# Mutating a minibinder against a phasin domain-containing protein

The starting design was a helical minibinder of 86 residues, modelled against a phasin domain-containing protein from Candidatus Magasanikbacteria. All structures and binding effects described here were computed, and experiments might show otherwise.

Target sequence: MPNNLSYLYKNILPSLGLRDLPTDKQEQMLLKIGDIIFKRVLIRAIDSMSEAAKIEYEKLLKTKDADAGAALDFFRAKLPNFDQLVADEVAGFKKEAAEIMAQVKPATA

Starting design: MDIYDEILERLAERFKEVPEDFMPVKFIKQAIHILFSYIKSSGYTPEQIKDFLRVLKNGYSKQLKDYPEARKAVIEEIDKLIKKVN

This is the structural model for those sequences.
């Protein structure tokens, strides 16, 4: 594992520096960021589908050998704006992170 | 308190619409594929993409320690994606 994982955040959280954090902390942050953003993307995509598309998606979920990559292809086929939805969620996360960072002042930095 | 812990706590609170305890393995796998697609389009090199996926693998291995079948399924999916990176 690289000793410094901050380059992995540049396209997601460019304003959130990782200076001297231990590698295990950087891993925890990356996983948490993914949970916040991409679970929400999944829920928003499902909510945006027509009722007919939701029924198709439910059948996809029940297929025992379903390829998880097929869900991505399904979202792109059913939601013409899916890639924009992903971009919007990432941008919203960046905006909220920047606002919170501005409110949280280091006491003794 | 670690400033990054506070930032993540506040972000999780603002995004509380996502139930933290509702995470079927199928949703985890799909979220990983969405993330993978996003990082592939974000200017990372193949080696950086593999590093990203290895970080996720280590993280899910720890997060799912009490759910060995789920952990295995998620790790296998991530390993499959690592093999697809040229």
């Amino acid at each position: 594992m690289p000793n410094n994982l901050s380059y992995l955040y540049k396209n997601i959280l460019p304003s959130l520096g990782l200076r001297d954090l231990p590698t295990d902390k950087q891993e925890q942050m990356l996983l948490k960021i993914g949970d916040i953003i991409f679970k929400r993307v999944l829920i928003r995509a499902i909510d945006s589908m027509s009722e007919a598309a939701k029924i198709e998606y439910e059948k996809l979920l029940k297929t025992k050998d379903a390829d998880a990559g097929a869900a991505l292809d399904f979202f792109r086929a059913k939601l013409p704006n899916f890639d924009q939805l992903v971009a919007d969620e990432v941008a919203g996360f960046k905006k909220e992170a920047a606002e919170i960072m501005a409110q949280v002042k280091p006491a003794t930095a | 308190m670690d400033i990054y812990d506070e930032i993540l706590e506040r972000l999780a609170e603002r995004f509380k619409e996502v139930p933290e305890d509702f995470m079927p393995v199928k949703f985890i796998k799909q979220a990983i594929h969405i993330l993978f697609s996003y990082i592939k389009s974000s200017g990372y090199t193949p080696e950086q993409i593999k590093d990203f996926l290895r970080v996720l693998k280590n993280g899910y291995s720890k997060q799912l320690k009490d759910y060995p079948e789920a952990r295995k399924a998620v790790i296998e999916e991530i390993d499959k994606l690592i093999k697809k990176v040229n």

The binder's first helix lay against a largely hydrophobic target surface that included Met29, Phe93, Ile100 and Val104. A loop crossed the target's Lys39 and Ile43 and led into the second helix, which met Phe38, Leu42, Tyr57 and Leu61. The third helix rested on the target's Tyr7, Leu8, Leu30 and Leu31. Each round mutated the binder and compared the result with the best design so far.

## Round 1

Arginine 10 was changed to leucine, and phenylalanine 52 to isoleucine. Arg10 had touched the target's Ile100 and Val104 and hydrogen-bonded to Gln103, while Phe52 lay against its Leu8 and Leu30. The pair was predicted to diminish binding and was dropped. Leu10 retained only Ile100, and Ile52 exchanged Leu30 for Tyr7. Either the lost hydrogen bond or the smaller side chain at 52 could have been responsible.

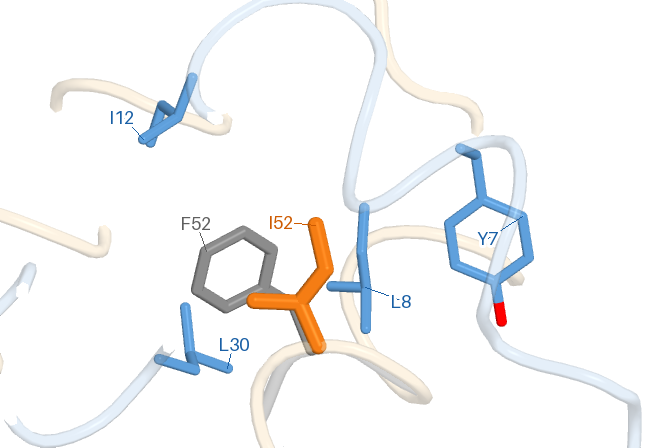
Phenylalanine 52 to isoleucine near the target's Tyr7, Leu8 and Leu30, with the old side chain gray, the new one orange and target residues blue. The close-ups each come from a single predicted structure, whose polar contacts are dashed; the discussion ignores those that don't recur across predictions.

## Round 2

Lysine 26, which touched the target's Leu61 and hydrogen-bonded to its backbone, became glutamine. The mutation was predicted to be tolerated, without real gain, and was not kept. Gln26 still touched Leu61 but bonded to the backbone of Ala66, suggesting that a neutral amide could stand in for the charged amine.

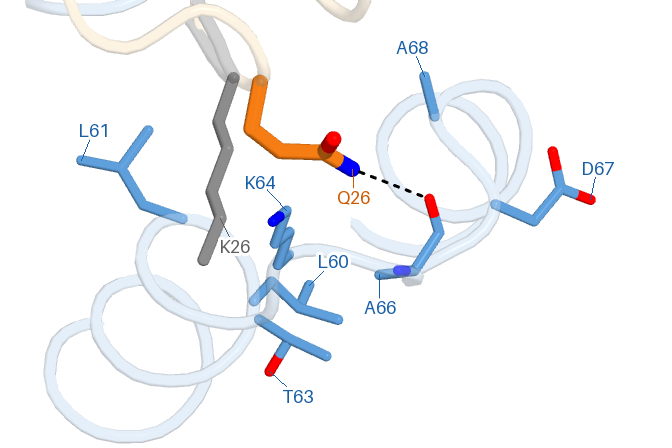
Lysine 26 to glutamine beside the target's Leu61 and Ala66.

## Round 3

Lysine 26 to glutamine was now combined with alanine 31 to glutamine. Lys26 had bonded to the target's Leu61 backbone, and Ala31 had touched only Phe38. Together they were predicted to boost binding, and both were carried forward. Gln31 reached the target's Gly34, Asp35 and Phe38 and hydrogen-bonded to the Asp35 backbone, while Gln26 only grazed Leu61 and Ala66. Since Gln26 alone had changed little, the gain probably came from Gln31 filling the space that glycine leaves on a helix surface.

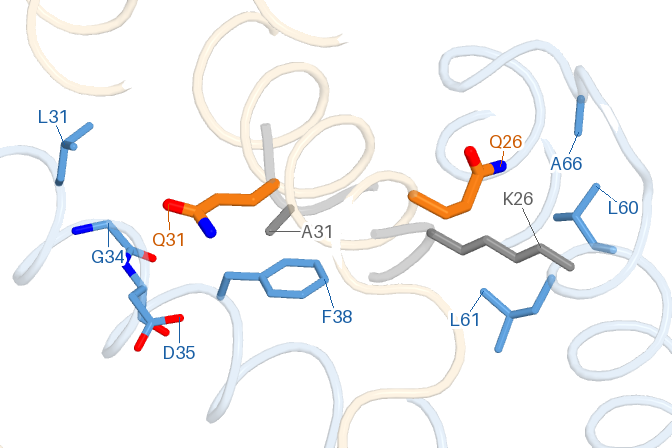
Alanine 31 to glutamine and lysine 26 to glutamine, with the target's Gly34, Asp35, Phe38, Leu61 and Ala66.

## Round 4

Methionine 23, a loop residue with no stable target contact at this stage, was mutated to glutamine. This was predicted to be severely damaging and was discarded. Gln23 also made no stable contact, and although the binder lost packing on the target's Ile12 and Asn11 elsewhere, the contacts did not explain so large an effect.

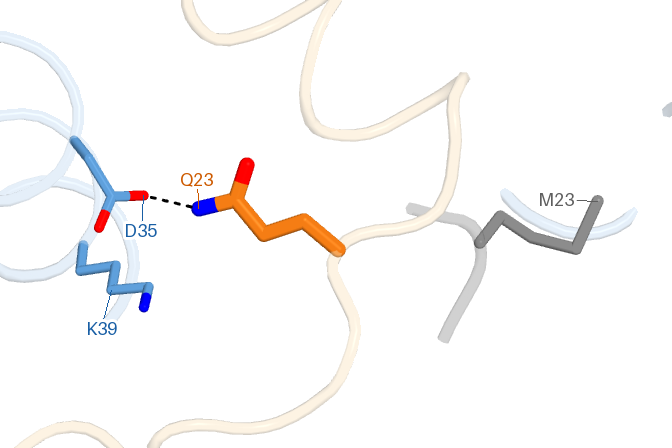
Methionine 23 to glutamine near the target's Asp35 and Lys39, with the old binder overlaid on the new pose.

## Round 5

Tyrosine 44 was replaced with leucine. In the loop before the third helix, it had packed on the target's Tyr7 and Asn11, hydrogen-bonding to Asn11 and to the Tyr7 backbone. Binding was predicted to diminish, so tyrosine stayed. Leu44 touched only Tyr7, and its lack of a polar group to make those bonds was the likely cost.

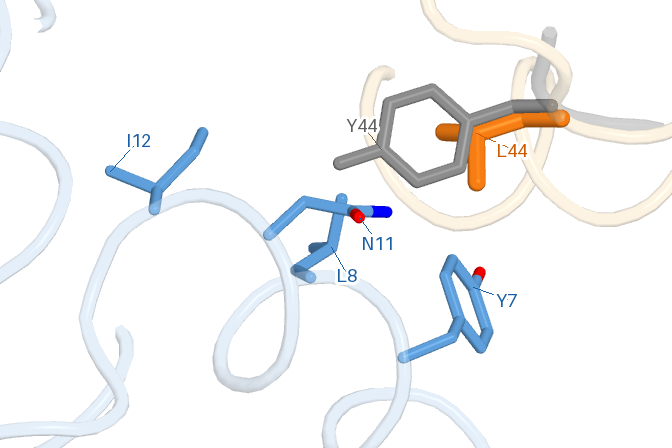
Tyrosine 44 to leucine beside the target's Tyr7 and Asn11.

## Round 6

Phenylalanine 52, resting on the target's Leu8 and Leu30, became tyrosine. The mutation was predicted to be advantageous and joined the best design so far. Tyr52 touched the same leucines and made no new hydrogen bond to the target. The ring preserved the packing, but the contacts left the hydroxyl's benefit unexplained.

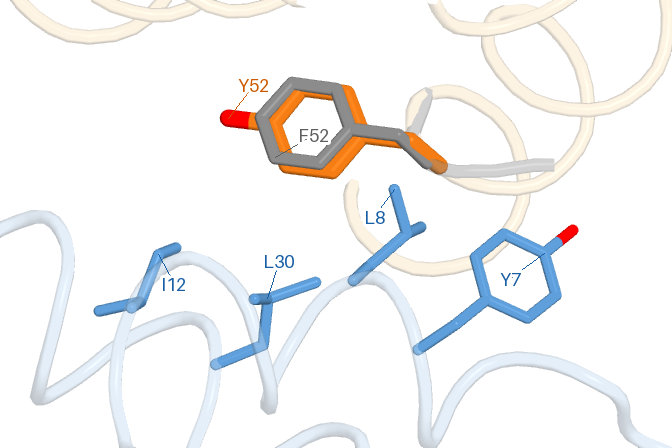
Phenylalanine 52 to tyrosine among the target's Tyr7, Leu8 and Leu30.

## Round 7

Phenylalanine 27 was changed to arginine. Its ring had sat against the target's Phe38, Leu42 and Leu61. Predicted binding was about the same, and the mutation was not adopted. Arg27 touched only Phe38. Arginine can lie against an aromatic ring, which may have partly offset the lost leucine contacts.

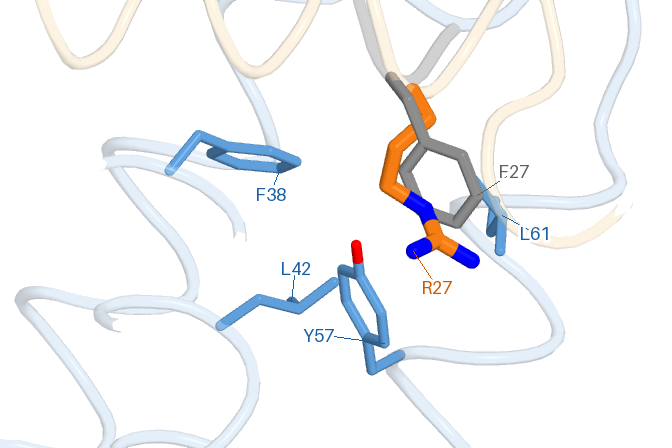
Phenylalanine 27 to arginine near the target's Phe38, Leu42 and Leu61.

## Round 8

Leucine 11 was mutated to phenylalanine, and glutamine 30 to serine. Leu11 had nestled among the target's Phe93, Glu96, Ala97 and Ile100; Gln30 had touched Phe38, Tyr57 and Ala71 and hydrogen-bonded to Tyr57. The combination was predicted to diminish binding sharply and was set aside. Phe11 kept its neighbors except Glu96, whereas Ser30 merely brushed Ala71. Serine was probably too short to reach Tyr57, though the bulkier Phe11 may also have contributed.

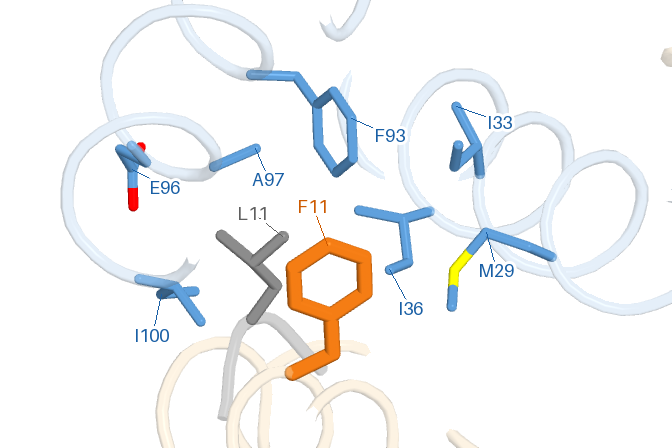
Leucine 11 to phenylalanine among the target's Phe93, Glu96, Ala97 and Ile100.

## Round 9

Phenylalanine 27 became histidine, and glutamine 48 became asparagine. The former had packed on the target's Phe38, Leu42 and Leu61, the latter on Tyr7. The pair was predicted to be highly damaging, and neither was kept. The variant could not be placed reliably on the target, so its contacts were unknown and neither mutation could be singled out.

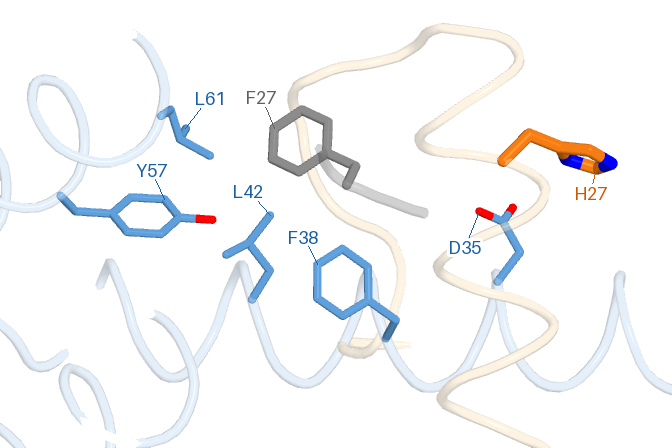
Phenylalanine 27 to histidine near the target's Phe38, Leu42 and Leu61, with the variant overlaid on the earlier pose.

## Round 10

Arginine 14, which leaned on the target's Ile100, was changed to lysine. This was predicted to be tolerated but offered no clear gain, so arginine remained. Lys14 formed a salt bridge with the target's Glu96 in place of the Ile100 contact. Either positive side chain seemed to suit this acidic neighborhood.

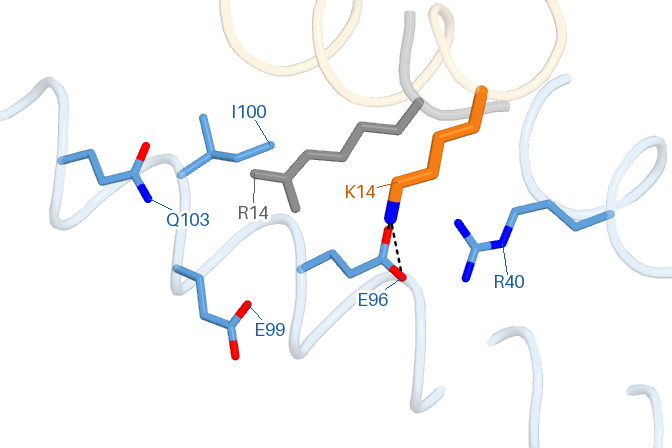
Arginine 14 to lysine near the target's Glu96, Glu99 and Ile100.

## Round 11

Glutamate 20, in the loop after the first helix, was replaced with leucine. It had held no lasting contact with the target. The mutation was predicted to boost binding and was carried forward. Leu20 settled among the target's Ile46, Tyr57, Glu58 and Leu61. A nonpolar side chain could presumably cover this mostly hydrophobic patch, where glutamate would have had to shed water and approach the like-charged Glu58.

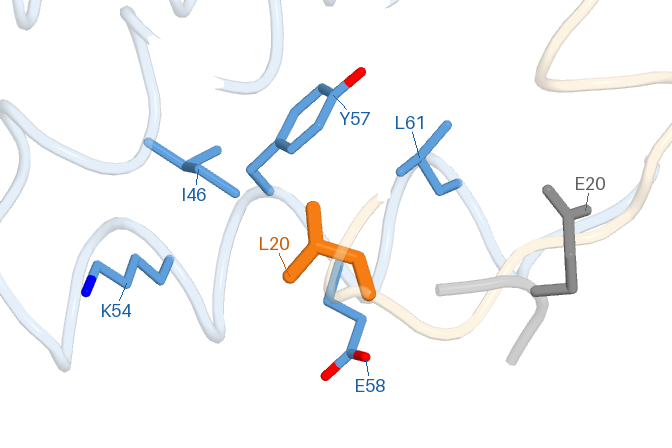
Glutamate 20 to leucine among the target's Ile46, Tyr57, Glu58 and Leu61, with the old binder overlaid on the new pose.

## Round 12

Lysine 29 was mutated to isoleucine, and tyrosine 60 to methionine. They had touched the target's Ala68 and Leu31, respectively. Binding was predicted to diminish greatly, and both were discarded. No dependable model of the complex emerged, leaving it unclear which mutation mattered or why.

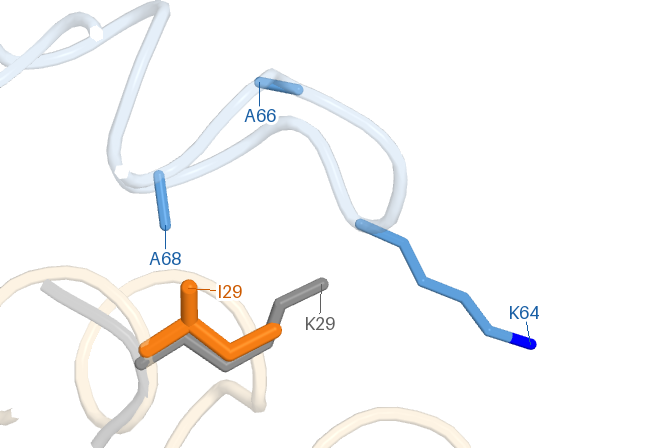
Lysine 29 to isoleucine near the target's Lys64, Ala66 and Ala68, with the variant overlaid on the earlier pose.

## Round 13

Glutamine 48 became glutamate. It had packed on the target's Tyr7 and hydrogen-bonded to it through the binder's backbone. The change was predicted to be neutral and was not retained. Glu48 lost that bond but still lay on Tyr7, so the similar shape may have mattered more than the charge.

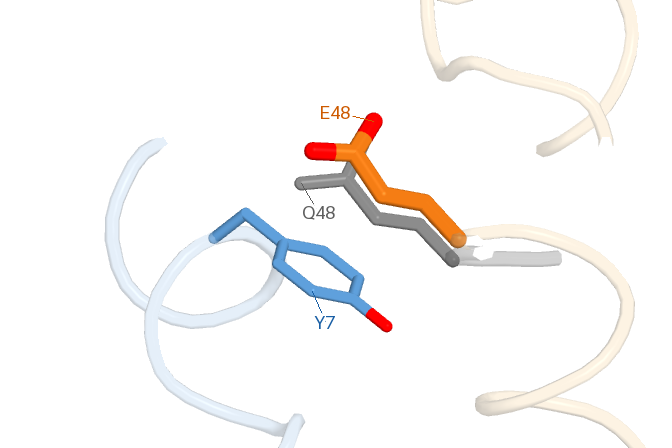
Glutamine 48 to glutamate beside the target's Tyr7.

## Round 14

Glutamine 31 was changed to serine. It had covered the target's Gly34, Asp35 and Phe38 and bonded to the Asp35 backbone. The mutation was predicted to be strongly damaging, so glutamine stayed. Ser31 touched Phe38 and Lys39 without that bond, and the binder's Leu8 lost the target's Ile33 and Ile36. The short side chain apparently could not fill the space over Gly34.

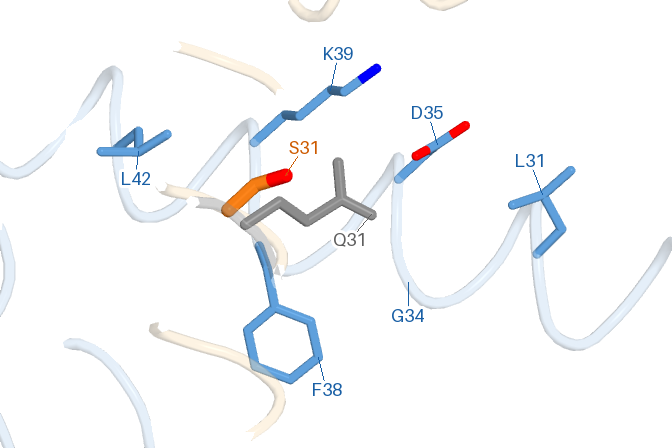
Glutamine 31 to serine near the target's Gly34, Asp35, Phe38 and Lys39.

## Round 15

Methionine 23 to glutamine was tried in the design containing Leu20. Here Met23 touched the target's Lys62 and shared a backbone hydrogen bond with Leu61. Once more, binding was predicted to diminish steeply, and methionine was retained. Gln23 only skimmed Leu61, and the binder's Leu20 lost the target's Ile46. Since glutamine fared badly whether or not Met23 touched the target, methionine may have helped shape the binder's own loop.

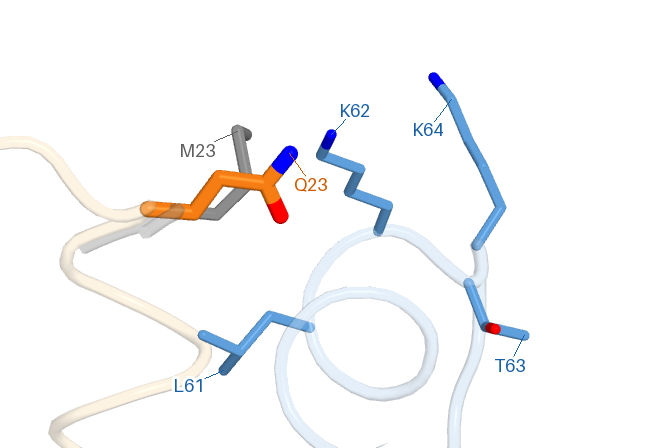
Methionine 23 to glutamine beside the target's Leu61 and Lys62.

## Round 16

Phenylalanine 27 to arginine was also revisited, with the ring now lying on the target's Phe38, Lys39 and Leu42. This time it was predicted to be damaging, and it was dropped. Arg27 kept Phe38 but brought its positive charge close to Lys39, and the binder's loop lost hydrogen bonds to the target's Glu58 and Leu61. That repulsion, not seen in round 7, could explain the different outcomes.

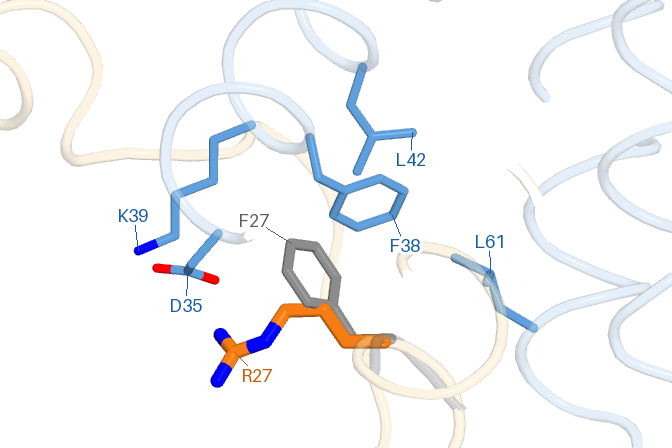
Phenylalanine 27 to arginine near the target's Phe38, Lys39 and Leu42.

## Round 17

Arginine 10, which packed on the target's Ile100 and hydrogen-bonded to Gln103, became tyrosine. A large loss of binding was predicted, and arginine stayed. Tyr10 hardly reached Ile100, the binder shifted, and its Tyr4 lost the target's Leu16. Like leucine in round 1, tyrosine lacked the Gln103 bond, suggesting that this site suited arginine's long, flexible chain and polar tip.

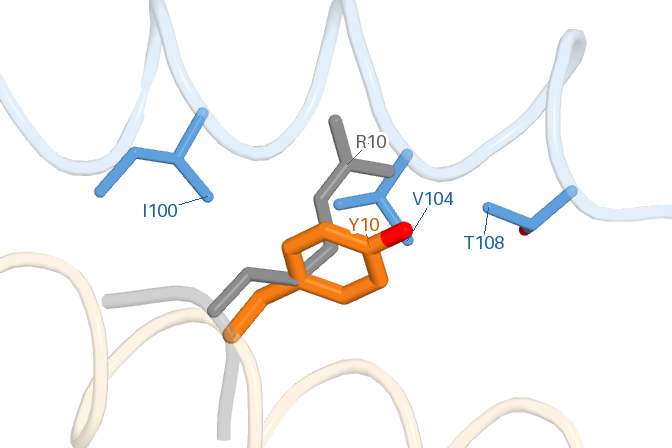
Arginine 10 to tyrosine near the target's Ile100 and Val104, with the old binder overlaid on the new pose.

## Round 18

Aspartate 21 was mutated to tryptophan. It had touched the target's Lys62, and its backbone had hydrogen-bonded to Glu58. The mutation was predicted to be very damaging and was discarded. The variant's placement was too uncertain to reveal contacts, but a bulky ring may have disturbed the loop or removed a useful negative charge near Lys62.

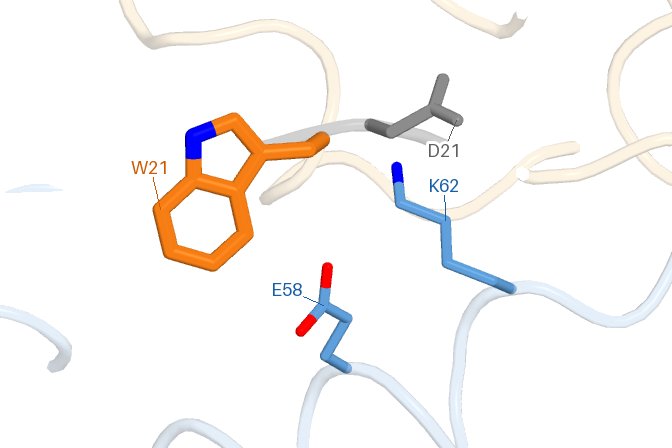
Aspartate 21 to tryptophan near the target's Glu58 and Lys62.

## Round 19

Glutamine 31, with its contacts to the target's Gly34, Asp35 and Phe38, was changed to threonine. This was predicted to diminish binding greatly and was not kept. Like serine, Thr31 touched Phe38 and Lys39 and missed the Asp35 backbone. Alanine, serine and threonine all being short, glutamine's reach was the likeliest source of its advantage.

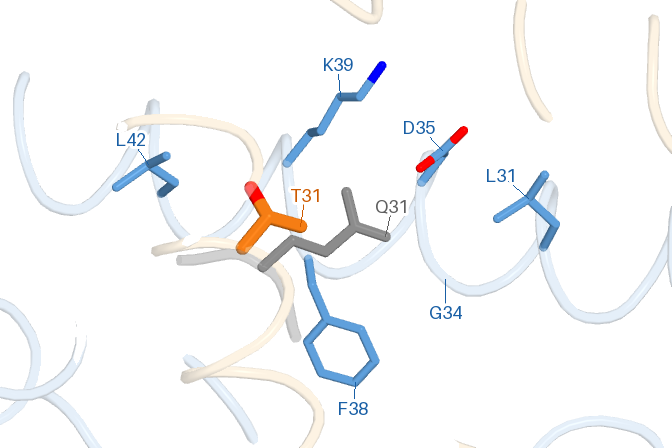
Glutamine 31 to threonine near the target's Gly34, Asp35, Phe38 and Lys39.

## The final design

The best design overall came from round 11 and carried glutamate 20 to leucine, lysine 26 to glutamine, alanine 31 to glutamine and phenylalanine 52 to tyrosine. It was predicted to bind far better than the starting design, and its interface was modelled with confidence.

Final design: MDIYDEILERLAERFKEVPLDFMPVQFIKQQIHILFSYIKSSGYTPEQIKDYLRVLKNGYSKQLKDYPEARKAVIEEIDKLIKKVN

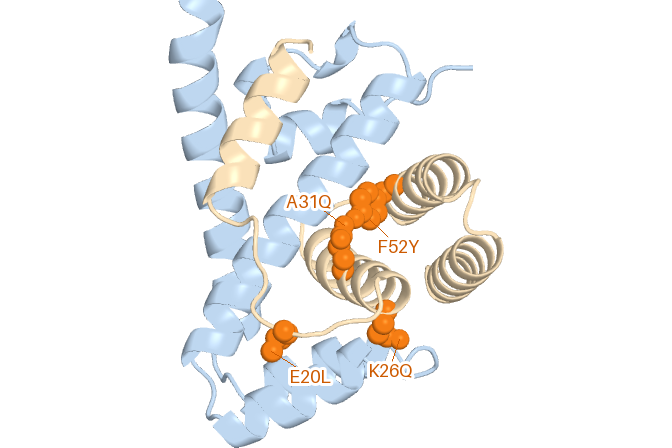
The final complex, with the target pale blue, the binder pale orange and side chains that differ from the start as orange spheres.

## What the target wanted from a binder

The predictions favored broad hydrophobic packing secured by side chains long enough to make hydrogen bonds. The binder's Ile3, Tyr4, Ile7, Leu8 and Leu11 covered the target's surface around Met29, Phe93 and Ile100, while Ile34 and Tyr38 lay near its Phe82 and Val86, although none of these was tested alone. The clearest preferences were leucine at binder position 20 for the Ile46, Tyr57 and Leu61 patch, glutamine at 31 to reach over Gly34 to the Asp35 backbone, and tyrosines at 44 and 52 against the target's Tyr7 and Leu8 region.

The predictions also favored keeping the binder's Arg10, Asp21, Met23 and Phe27, and less certainly Gln30, while positions 14, 26 and 48 accepted similar polar residues. They weighed against short side chains at 31, an aromatic ring at 10 or 21, glutamine at 23, leucine at 44, and a positive charge at 27 where it approached the target's Lys39.